Editing an antibody against the TMED5 GOLD domain

The target is the GOLD domain of mouse transmembrane emp24 domain-containing protein 5 (TMED5): KECFYQPMPLKASLEIEYQVLDGGELDIDFHLTSPEGRTLVFEQRKSDGVHTIETEDGDYMFCFDNTFSTISEKVIFFELIL

The starting antibody Fv, numbered sequentially along each chain, is: VH: QVQLVQSGAEVKKPGASVKVSCKASGYTSRLNEDHWVRQAPGQGLEWMGRINPIAGYTKYAPRLQDRVTMTRDTSTSTVYMELSSLRSEDTAVYYCARYQPDRSYPEEEGFYWGQGTTVTVSS VL: DVVMTQSPLSLPVTLGQPASISCKSSQSLVSSNGETYLNWFQQRPGQSPRRLIYKLSNRDSGVPDRFSGSGSGTDFTLKISRVEAEDVGVYYCMQDLFAARTFGQGTRLEIK

In silico complex, binder last:
Amino acid sequence: KECFYQPMPLKASLEIEYQVLDGGELDIDFHLTSPEGRTLVFEQRKSDGVHTIETEDGDYMFCFDNTFSTISEKVIFFELIL
Amino acid sequence: QVQLVQSGAEVKKPGASVKVSCKASGYTSRLNEDHWVRQAPGQGLEWMGRINPIAGYTKYAPRLQDRVTMTRDTSTSTVYMELSSLRSEDTAVYYCARYQPDRSYPEEEGFYWGQGTTVTVSS
Amino acid sequence: DVVMTQSPLSLPVTLGQPASISCKSSQSLVSSNGETYLNWFQQRPGQSPRRLIYKLSNRDSGVPDRFSGSGSGTDFTLKISRVEAEDVGVYYCMQDLFAARTFGQGTRLEIK
Repeated sequence: KECFYQPMPLKASLEIEYQVLDGGELDIDFHLTSPEGRTLVFEQRKSDGVHTIETEDGDYMFCFDNTFSTISEKVIFFELIL
Repeated sequence: QVQLVQSGAEVKKPGASVKVSCKASGYTSRLNEDHWVRQAPGQGLEWMGRINPIAGYTKYAPRLQDRVTMTRDTSTSTVYMELSSLRSEDTAVYYCARYQPDRSYPEEEGFYWGQGTTVTVSS
Repeated sequence: DVVMTQSPLSLPVTLGQPASISCKSSQSLVSSNGETYLNWFQQRPGQSPRRLIYKLSNRDSGVPDRFSGSGSGTDFTLKISRVEAEDVGVYYCMQDLFAARTFGQGTRLEIK
């Protein structure tokens, strides 16, 4: 499980794109959490995703979680578009 | 629509290398997988490998991994497949193909093919 | 490597009659999310392949509803309810559960 933080200003745009490139079955769990700790996106066992949100002021957390898998190594491509 | 245009036909001698290009145009996501698939005359499709055209990450078919190299040029939206140590059995039509997720409908997927490039290996 | 085996390899069909093509995988194509990563491609004479079916049973855009896909974790079927002249060609199954994709050997559909 790897988590990343992106600070954002009020009323901005955050786009997160991800794609599983390798690692057993091509799947990963993804979640995005608001600065207040609310789960905004939760996707299980997906091979890719694109999410765009209008932000509040604070740190957004997004995580790629492979703990469901017996394969410990996954290769993920992701990109943030601000 | 995504369009994939490949470089022209090649005639090579055994032992040489060939490099085929595939240029993408139209709607393009950054979440792409570019595949190379070949088809010998009268034969079925053989998957050769894939490349993420942005990250450059590659995966090759085990039978070909010691002879195939896939690269990209992000500035021209072009991917390349190079096959070395050519043999007569490498005579085939080589296709590039792109898997591109539909960004408007996350569960819907697009799969696009180039026109094919004939590579003939003869002495 | 996942081996994909098609049968029959040649399928002569009378126009207007149904056709059925089998594909078997050497291991399950069902992922932990419940989806089955089995695809069908069509290659008409002289043309590049095109995808017909993805994720077991979903028709790609522009594919006629006479094409349907079904199956279980290792046994898959492509059906054409009424064969038309334009359906002549070679049909391939392909798995994309893993990064290394594999195709079946193909089934040639011909009008007799």

All structures and binding effects here are computed predictions, not experimental measurements.

The first candidate makes the edits L:S31→R and L:F98→S (H: and L: mark the antibody's heavy and light chains; target residues have no prefix). L:S31 grazes E25, and L:F98 rests against G24 and E25. Predicted binding is essentially unchanged, so the start remains the running best. The arginine hydrogen-bonds to the E25 backbone, while the new serine only brushes G24 and L26. Gain and loss may cancel.

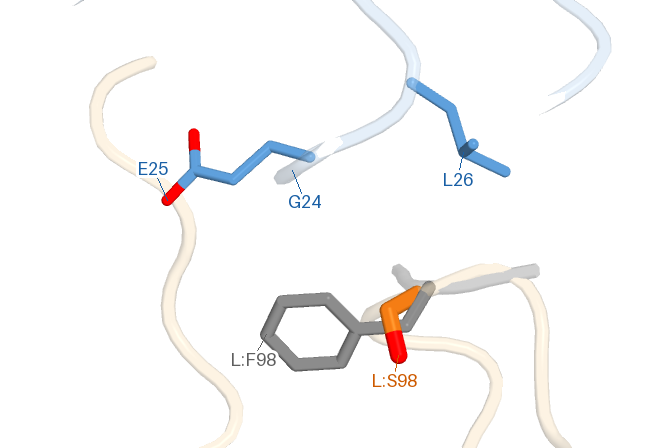
L:F98→S near G24, E25 and L26, with the old side chain gray, the new one orange and target residues blue. Only one of the repeated predictions is pictured each time, with dashes for its possible hydrogen bonds; some don't hold up in repeat predictions, and the text doesn't count them.

Next come H:R50→L, H:R103→N and L:N33→W. H:R50 and L:N33 hydrogen-bond to the backbones of L21 and R45 respectively, while H:R103 skims V50. The modelled interface deteriorates. No reliable pose emerges, though removing two polar anchors is a plausible cause.

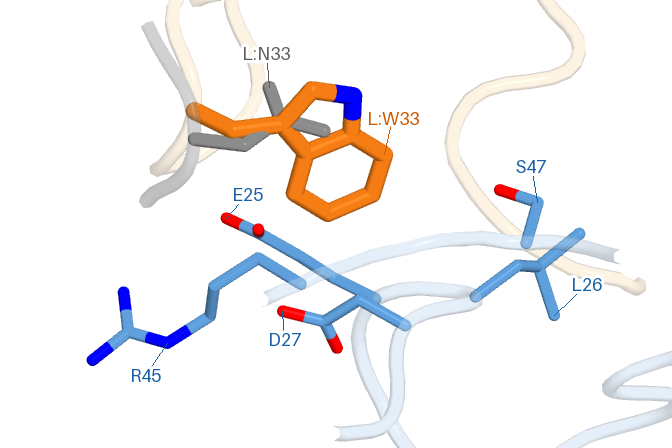
L:N33→W near D27, R45 and S47.

H:E33→H and H:Y99→R replace residues in faint contact, the first with Q19 and V20, the second with D48. This is a poorer predicted binder, and its placement is too uncertain for contacts to explain why.

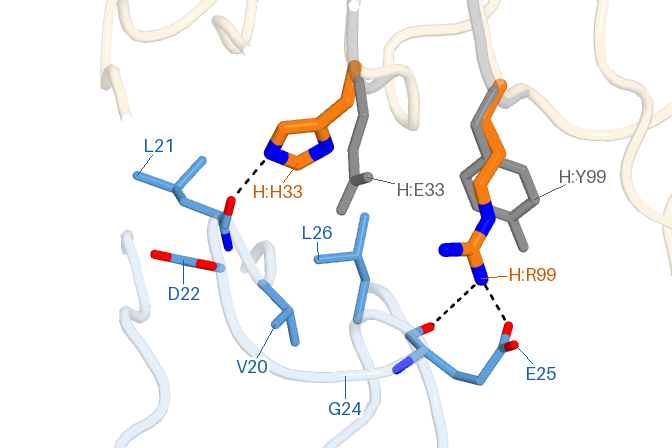
H:E33→H and H:Y99→R with V20, L21 and D22, the old binder overlaid on the new pose.

Another candidate pairs H:N52→H with L:S31→R. H:N52 hydrogen-bonds to Q19 and touches L21, and L:S31 just reaches E25. The modelled interface improves, making this the running best. Histidine keeps those contacts and adds F77, plausibly because it offers both a polar group and a flat ring. The arginine bonds to S47 and the backbones of E25, L26 and R45. Neither edit can take sole credit.

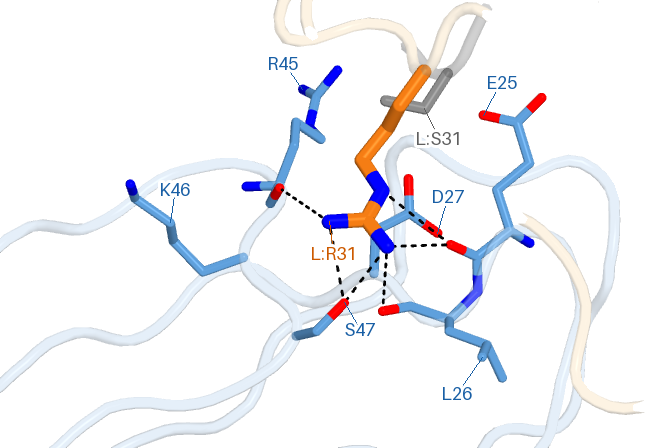
L:S31→R among E25, L26, D27, R45 and S47.

H:P101→S, L:F98→G and L:A99→S follow. H:P101 now has no stable partner, L:F98 lies against G24 and E25, and L:A99 grazes L21, D22 and L26. The set is predicted to improve binding slightly and is carried forward. L:S99 hydrogen-bonds to D22, which may offset the lost ring, as a hydroxyl suits a carboxylate. H:S101 makes no lasting contact.

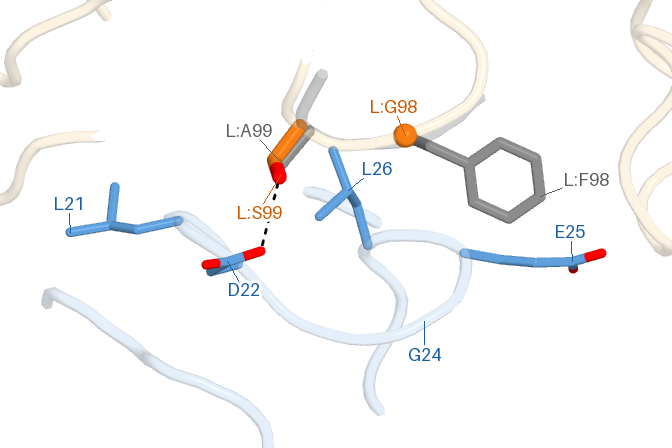
L:A99→S and L:F98→G beside D22, G24, E25 and L26.

The next edits are H:Y99→H, L:R31→S and L:S99→A. H:Y99 has no regular contact, L:R31 holds the E25 backbone and touches L26, and L:S99 bonds to D22. The candidate is level by the score, and the running best stands. L:S31 bonds to E25, L:A99 still touches D22, and H:R103 trades D48 for E25 and L26, perhaps compensating for the losses.

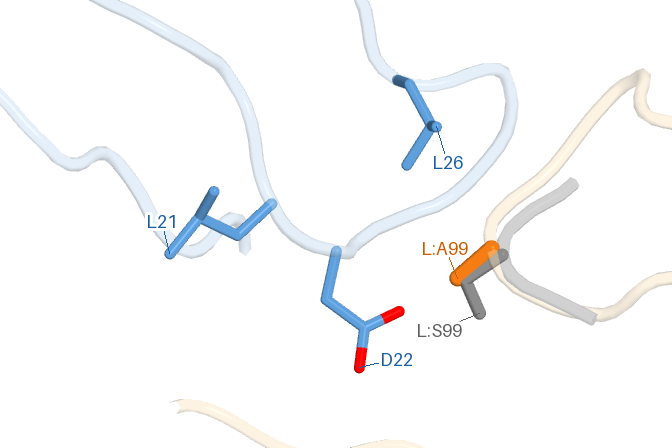
L:S99→A near L21, D22 and L26.

L:R31→S then appears with H:N32→Q, changing the residue on the E25 backbone and one whose own backbone bonds to Q19. The pair is predicted to impair binding. Glutamine keeps the Q19 bond, but L:S31 hardly reaches E25, and L:S99 loses its D22 bond. A looser hold here may explain the difference from the previous candidate.

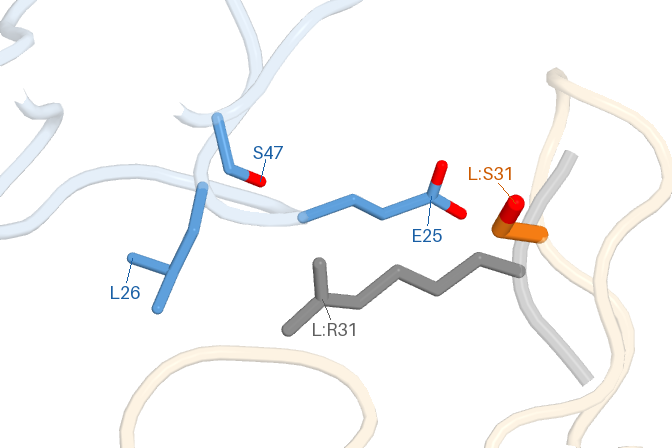
L:R31→S near E25, L26 and S47.

H:N32→Q, H:D34→Y and H:R103→G are tried together. H:N32 bonds to Q19, H:D34 has no consistent partner, and H:R103 forms a salt bridge with D48. Predicted binding holds steady, and the edits are not kept. None of the new residues engages the target, but new bonds from H:L31 to Q19, H:Q100 to D48 and H:D102 to S47 may fill in.

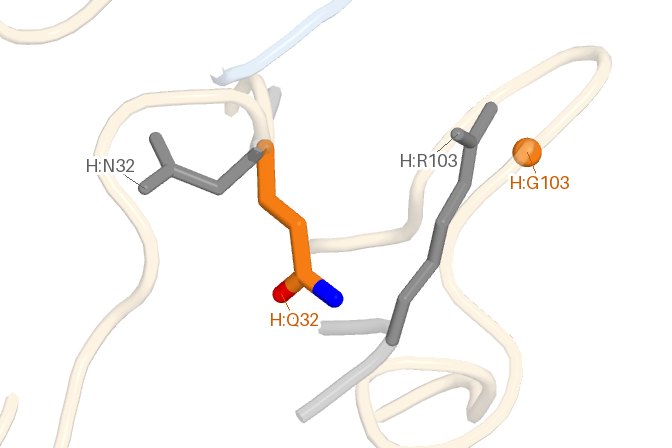
H:R103→G and H:N32→Q, the old binder overlaid on the new pose, with no target residue close enough to draw.

The following candidate carries H:H52→F, L:R31→Y and L:S99→I, whose original side chains hydrogen-bond to Q19, the E25 backbone and D22 respectively. It is inferior by the score. The pose shifts and those bonds vanish, though the tyrosine finds S69. Greasier side chains probably substitute poorly at these polar contacts.

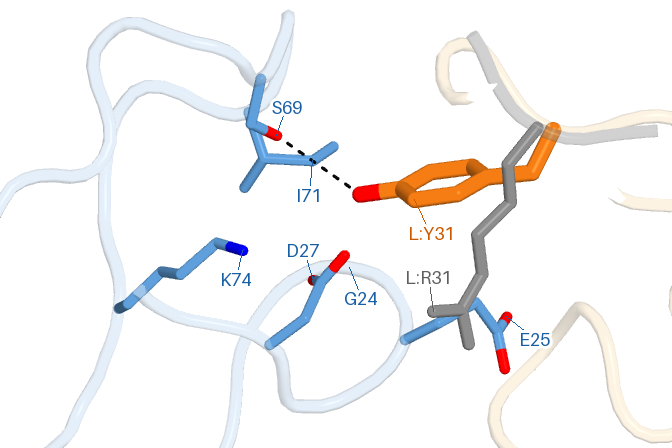
L:R31→Y near G24, E25 and S69, the old binder overlaid on the new pose.

H:H52→T, H:I54→M and L:S99→K alter the histidine touching Q19, L21 and F77, the isoleucine against F77, and the serine bonded to D22. The modelled interface deteriorates sharply, leaving no dependable pose. A disturbed fit around F77 or crowding near D22 could be responsible.

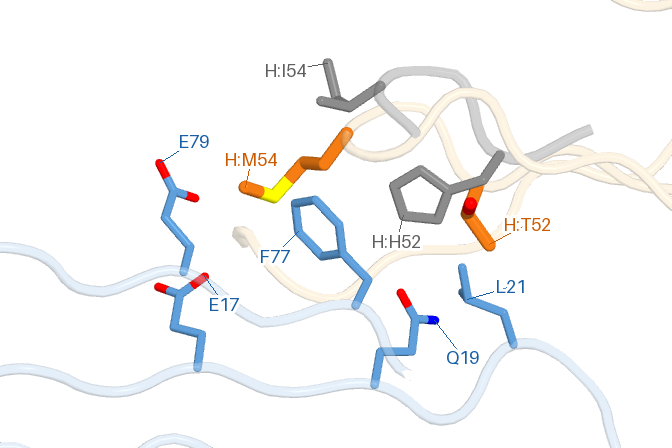
H:H52→T and H:I54→M near Q19, L21 and F77.

H:R30→N and L:R31→L replace one arginine salt-bridged to E15 and E17 and another bonded to the E25 backbone. The result is a poorer predicted binder. Asparagine hydrogen-bonds to E17 and E79, leucine merely leans on E25, and H:R103 loses its D48 bridge. Neutral residues likely suit these acidic patches less well.

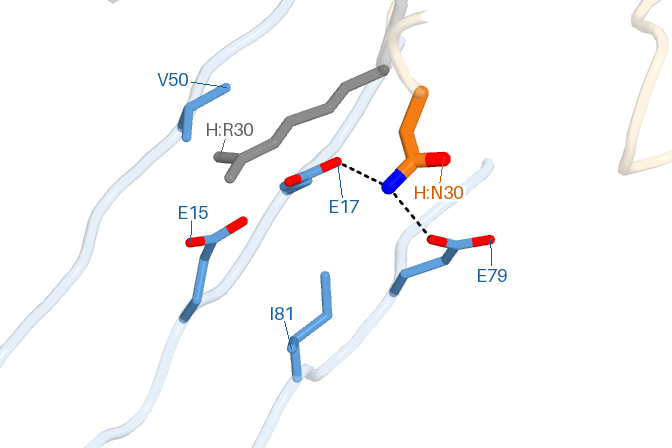
H:R30→N near E15, E17 and E79.

Next are H:K59→A, at a salt bridge with D22, and L:R31→K, at the contact with E25 and L26. Together they are predicted to impair binding. The new lysine preserves the E25 backbone bond, but alanine cannot reach D22. That loss may matter even though H:R50 now bridges to D22, and the bonds from H:N32 to Q19 and H:R103 to D48 also lapse.

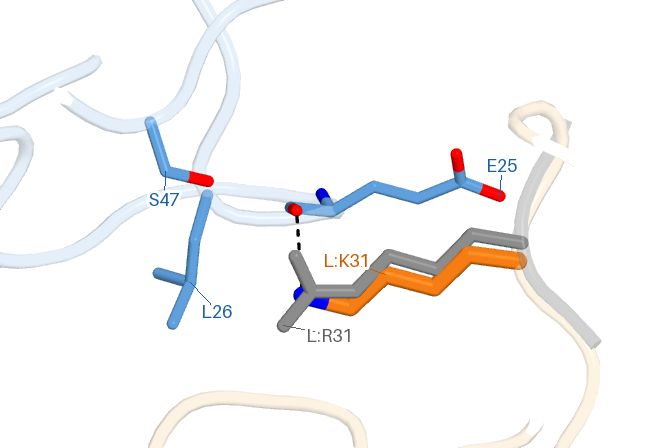
L:R31→K near E25, L26 and S47.

H:H52→A and H:Y57→S exchange two rings for small side chains. H:H52 meets Q19, L21 and F77, while H:Y57 covers L21 and V75 and bonds to D22. This candidate is far inferior by the score and cannot be placed with confidence. Losing so much cover over the hydrophobic patch is a likely reason.

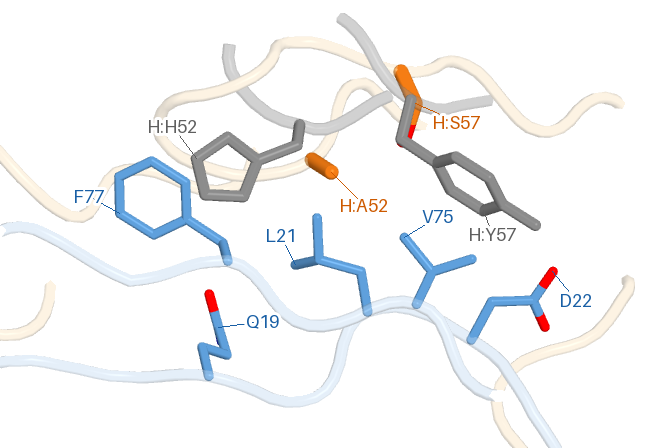
H:Y57→S and H:H52→A near Q19, L21, D22, V75 and F77.

H:S101→G and L:L97→Y change two residues with no persistent target contact in the running best. The candidate is a better predicted binder, and both edits are kept. Tyrosine lies against E25 and hydrogen-bonds to it, suggesting that its reach and hydroxyl help. Glycine makes no steady contact but might contribute through loop flexibility.

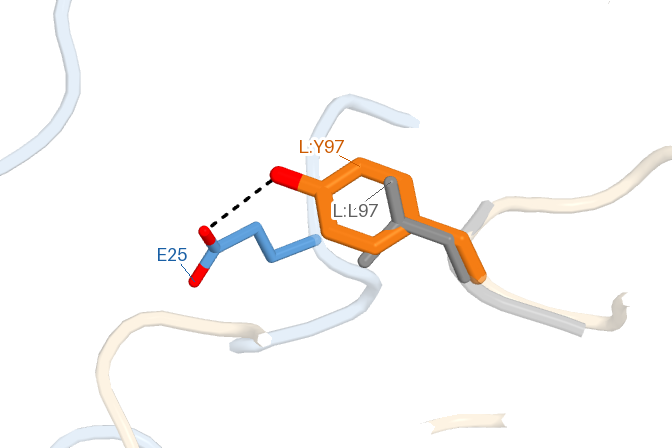
L:L97→Y beside E25.

H:K59→H and L:R31→Y revisit the D22 salt bridge and the E25 backbone bond. They give a far poorer predicted binder. Both new residues hydrogen-bond to the same partners, but the salt bridge is gone and H:D102 sits close to the like-charged D48. Reduced positive charge against an acidic surface is a plausible explanation.

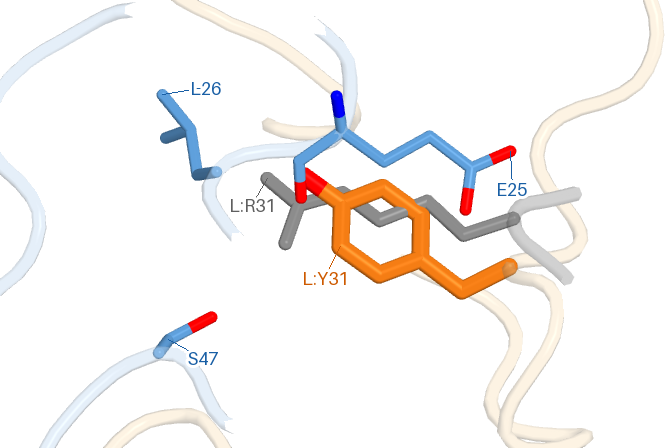
L:R31→Y near E25, L26 and S47.

Another set combines H:I54→V, H:D102→E and L:S99→A. H:I54 touches F77, H:D102 has no fixed partner, and L:S99 bonds to D22. The modelled interface deteriorates slightly. Valine still meets F77 and the glutamate stays unengaged, while alanine touches D22 without bonding. That missing bond, or a lost bridge from H:R30 to E79, may account for the dip.

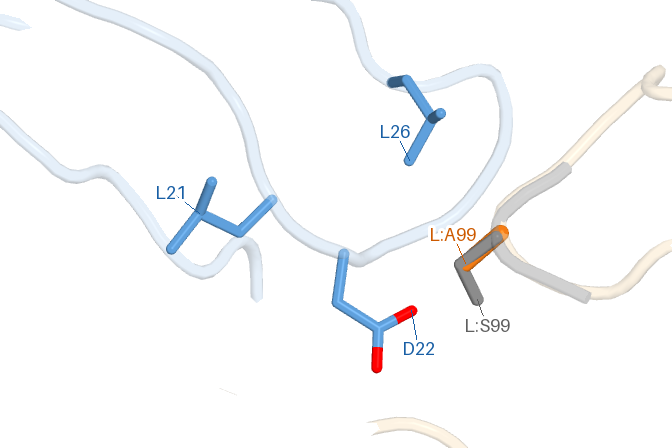
L:S99→A beside L21, D22 and L26.

The overall best carries H:N52→H, H:P101→G, L:S31→R, L:L97→Y, L:F98→G and L:A99→S. It is a far better predicted binder than the start, with moderate confidence in its modelled interface: VH: QVQLVQSGAEVKKPGASVKVSCKASGYTSRLNEDHWVRQAPGQGLEWMGRIHPIAGYTKYAPRLQDRVTMTRDTSTSTVYMELSSLRSEDTAVYYCARYQGDRSYPEEEGFYWGQGTTVTVSS VL: DVVMTQSPLSLPVTLGQPASISCKSSQSLVRSNGETYLNWFQQRPGQSPRRLIYKLSNRDSGVPDRFSGSGSGTDFTLKISRVEAEDVGVYYCMQDYGSARTFGQGTRLEIK

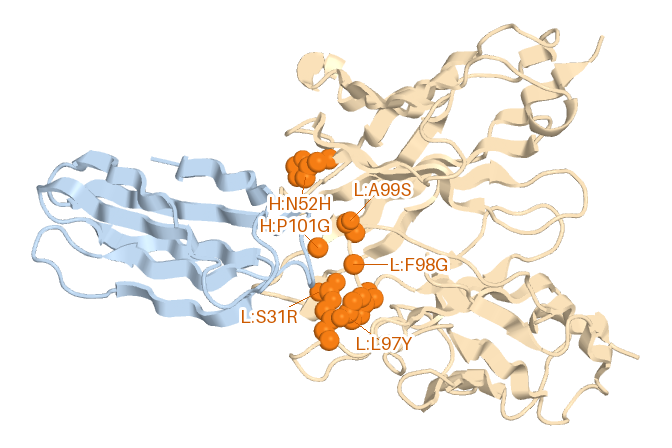
The final complex, with the target pale blue, the binder pale orange and side chains that differ from the start as orange spheres.

The predictions favor positive side chains facing this target's acids: H:R30 at E17 and E79, H:K59 at D22, and L:R31 at E25. They also favor covering the L21, V75 and F77 patch with hydrophobic H:I54 and with rings that can hydrogen-bond, H:H52 to Q19 and H:Y57 to D22. H:R50 holds the L21 backbone, and hydroxyls at L:S32, L:Y97 and L:S99 meet E25 and D22.

The changes to avoid, by these predictions, are shrinking the rings at H:52 and H:57, putting bulky residues at L:99, and removing several positive charges at once. In some combinations the ring at L:98, the hydroxyl at L:99 and the arginine at H:103 or L:31 can go without predicted cost. Because every candidate combines edits, these preferences for individual positions remain inferences.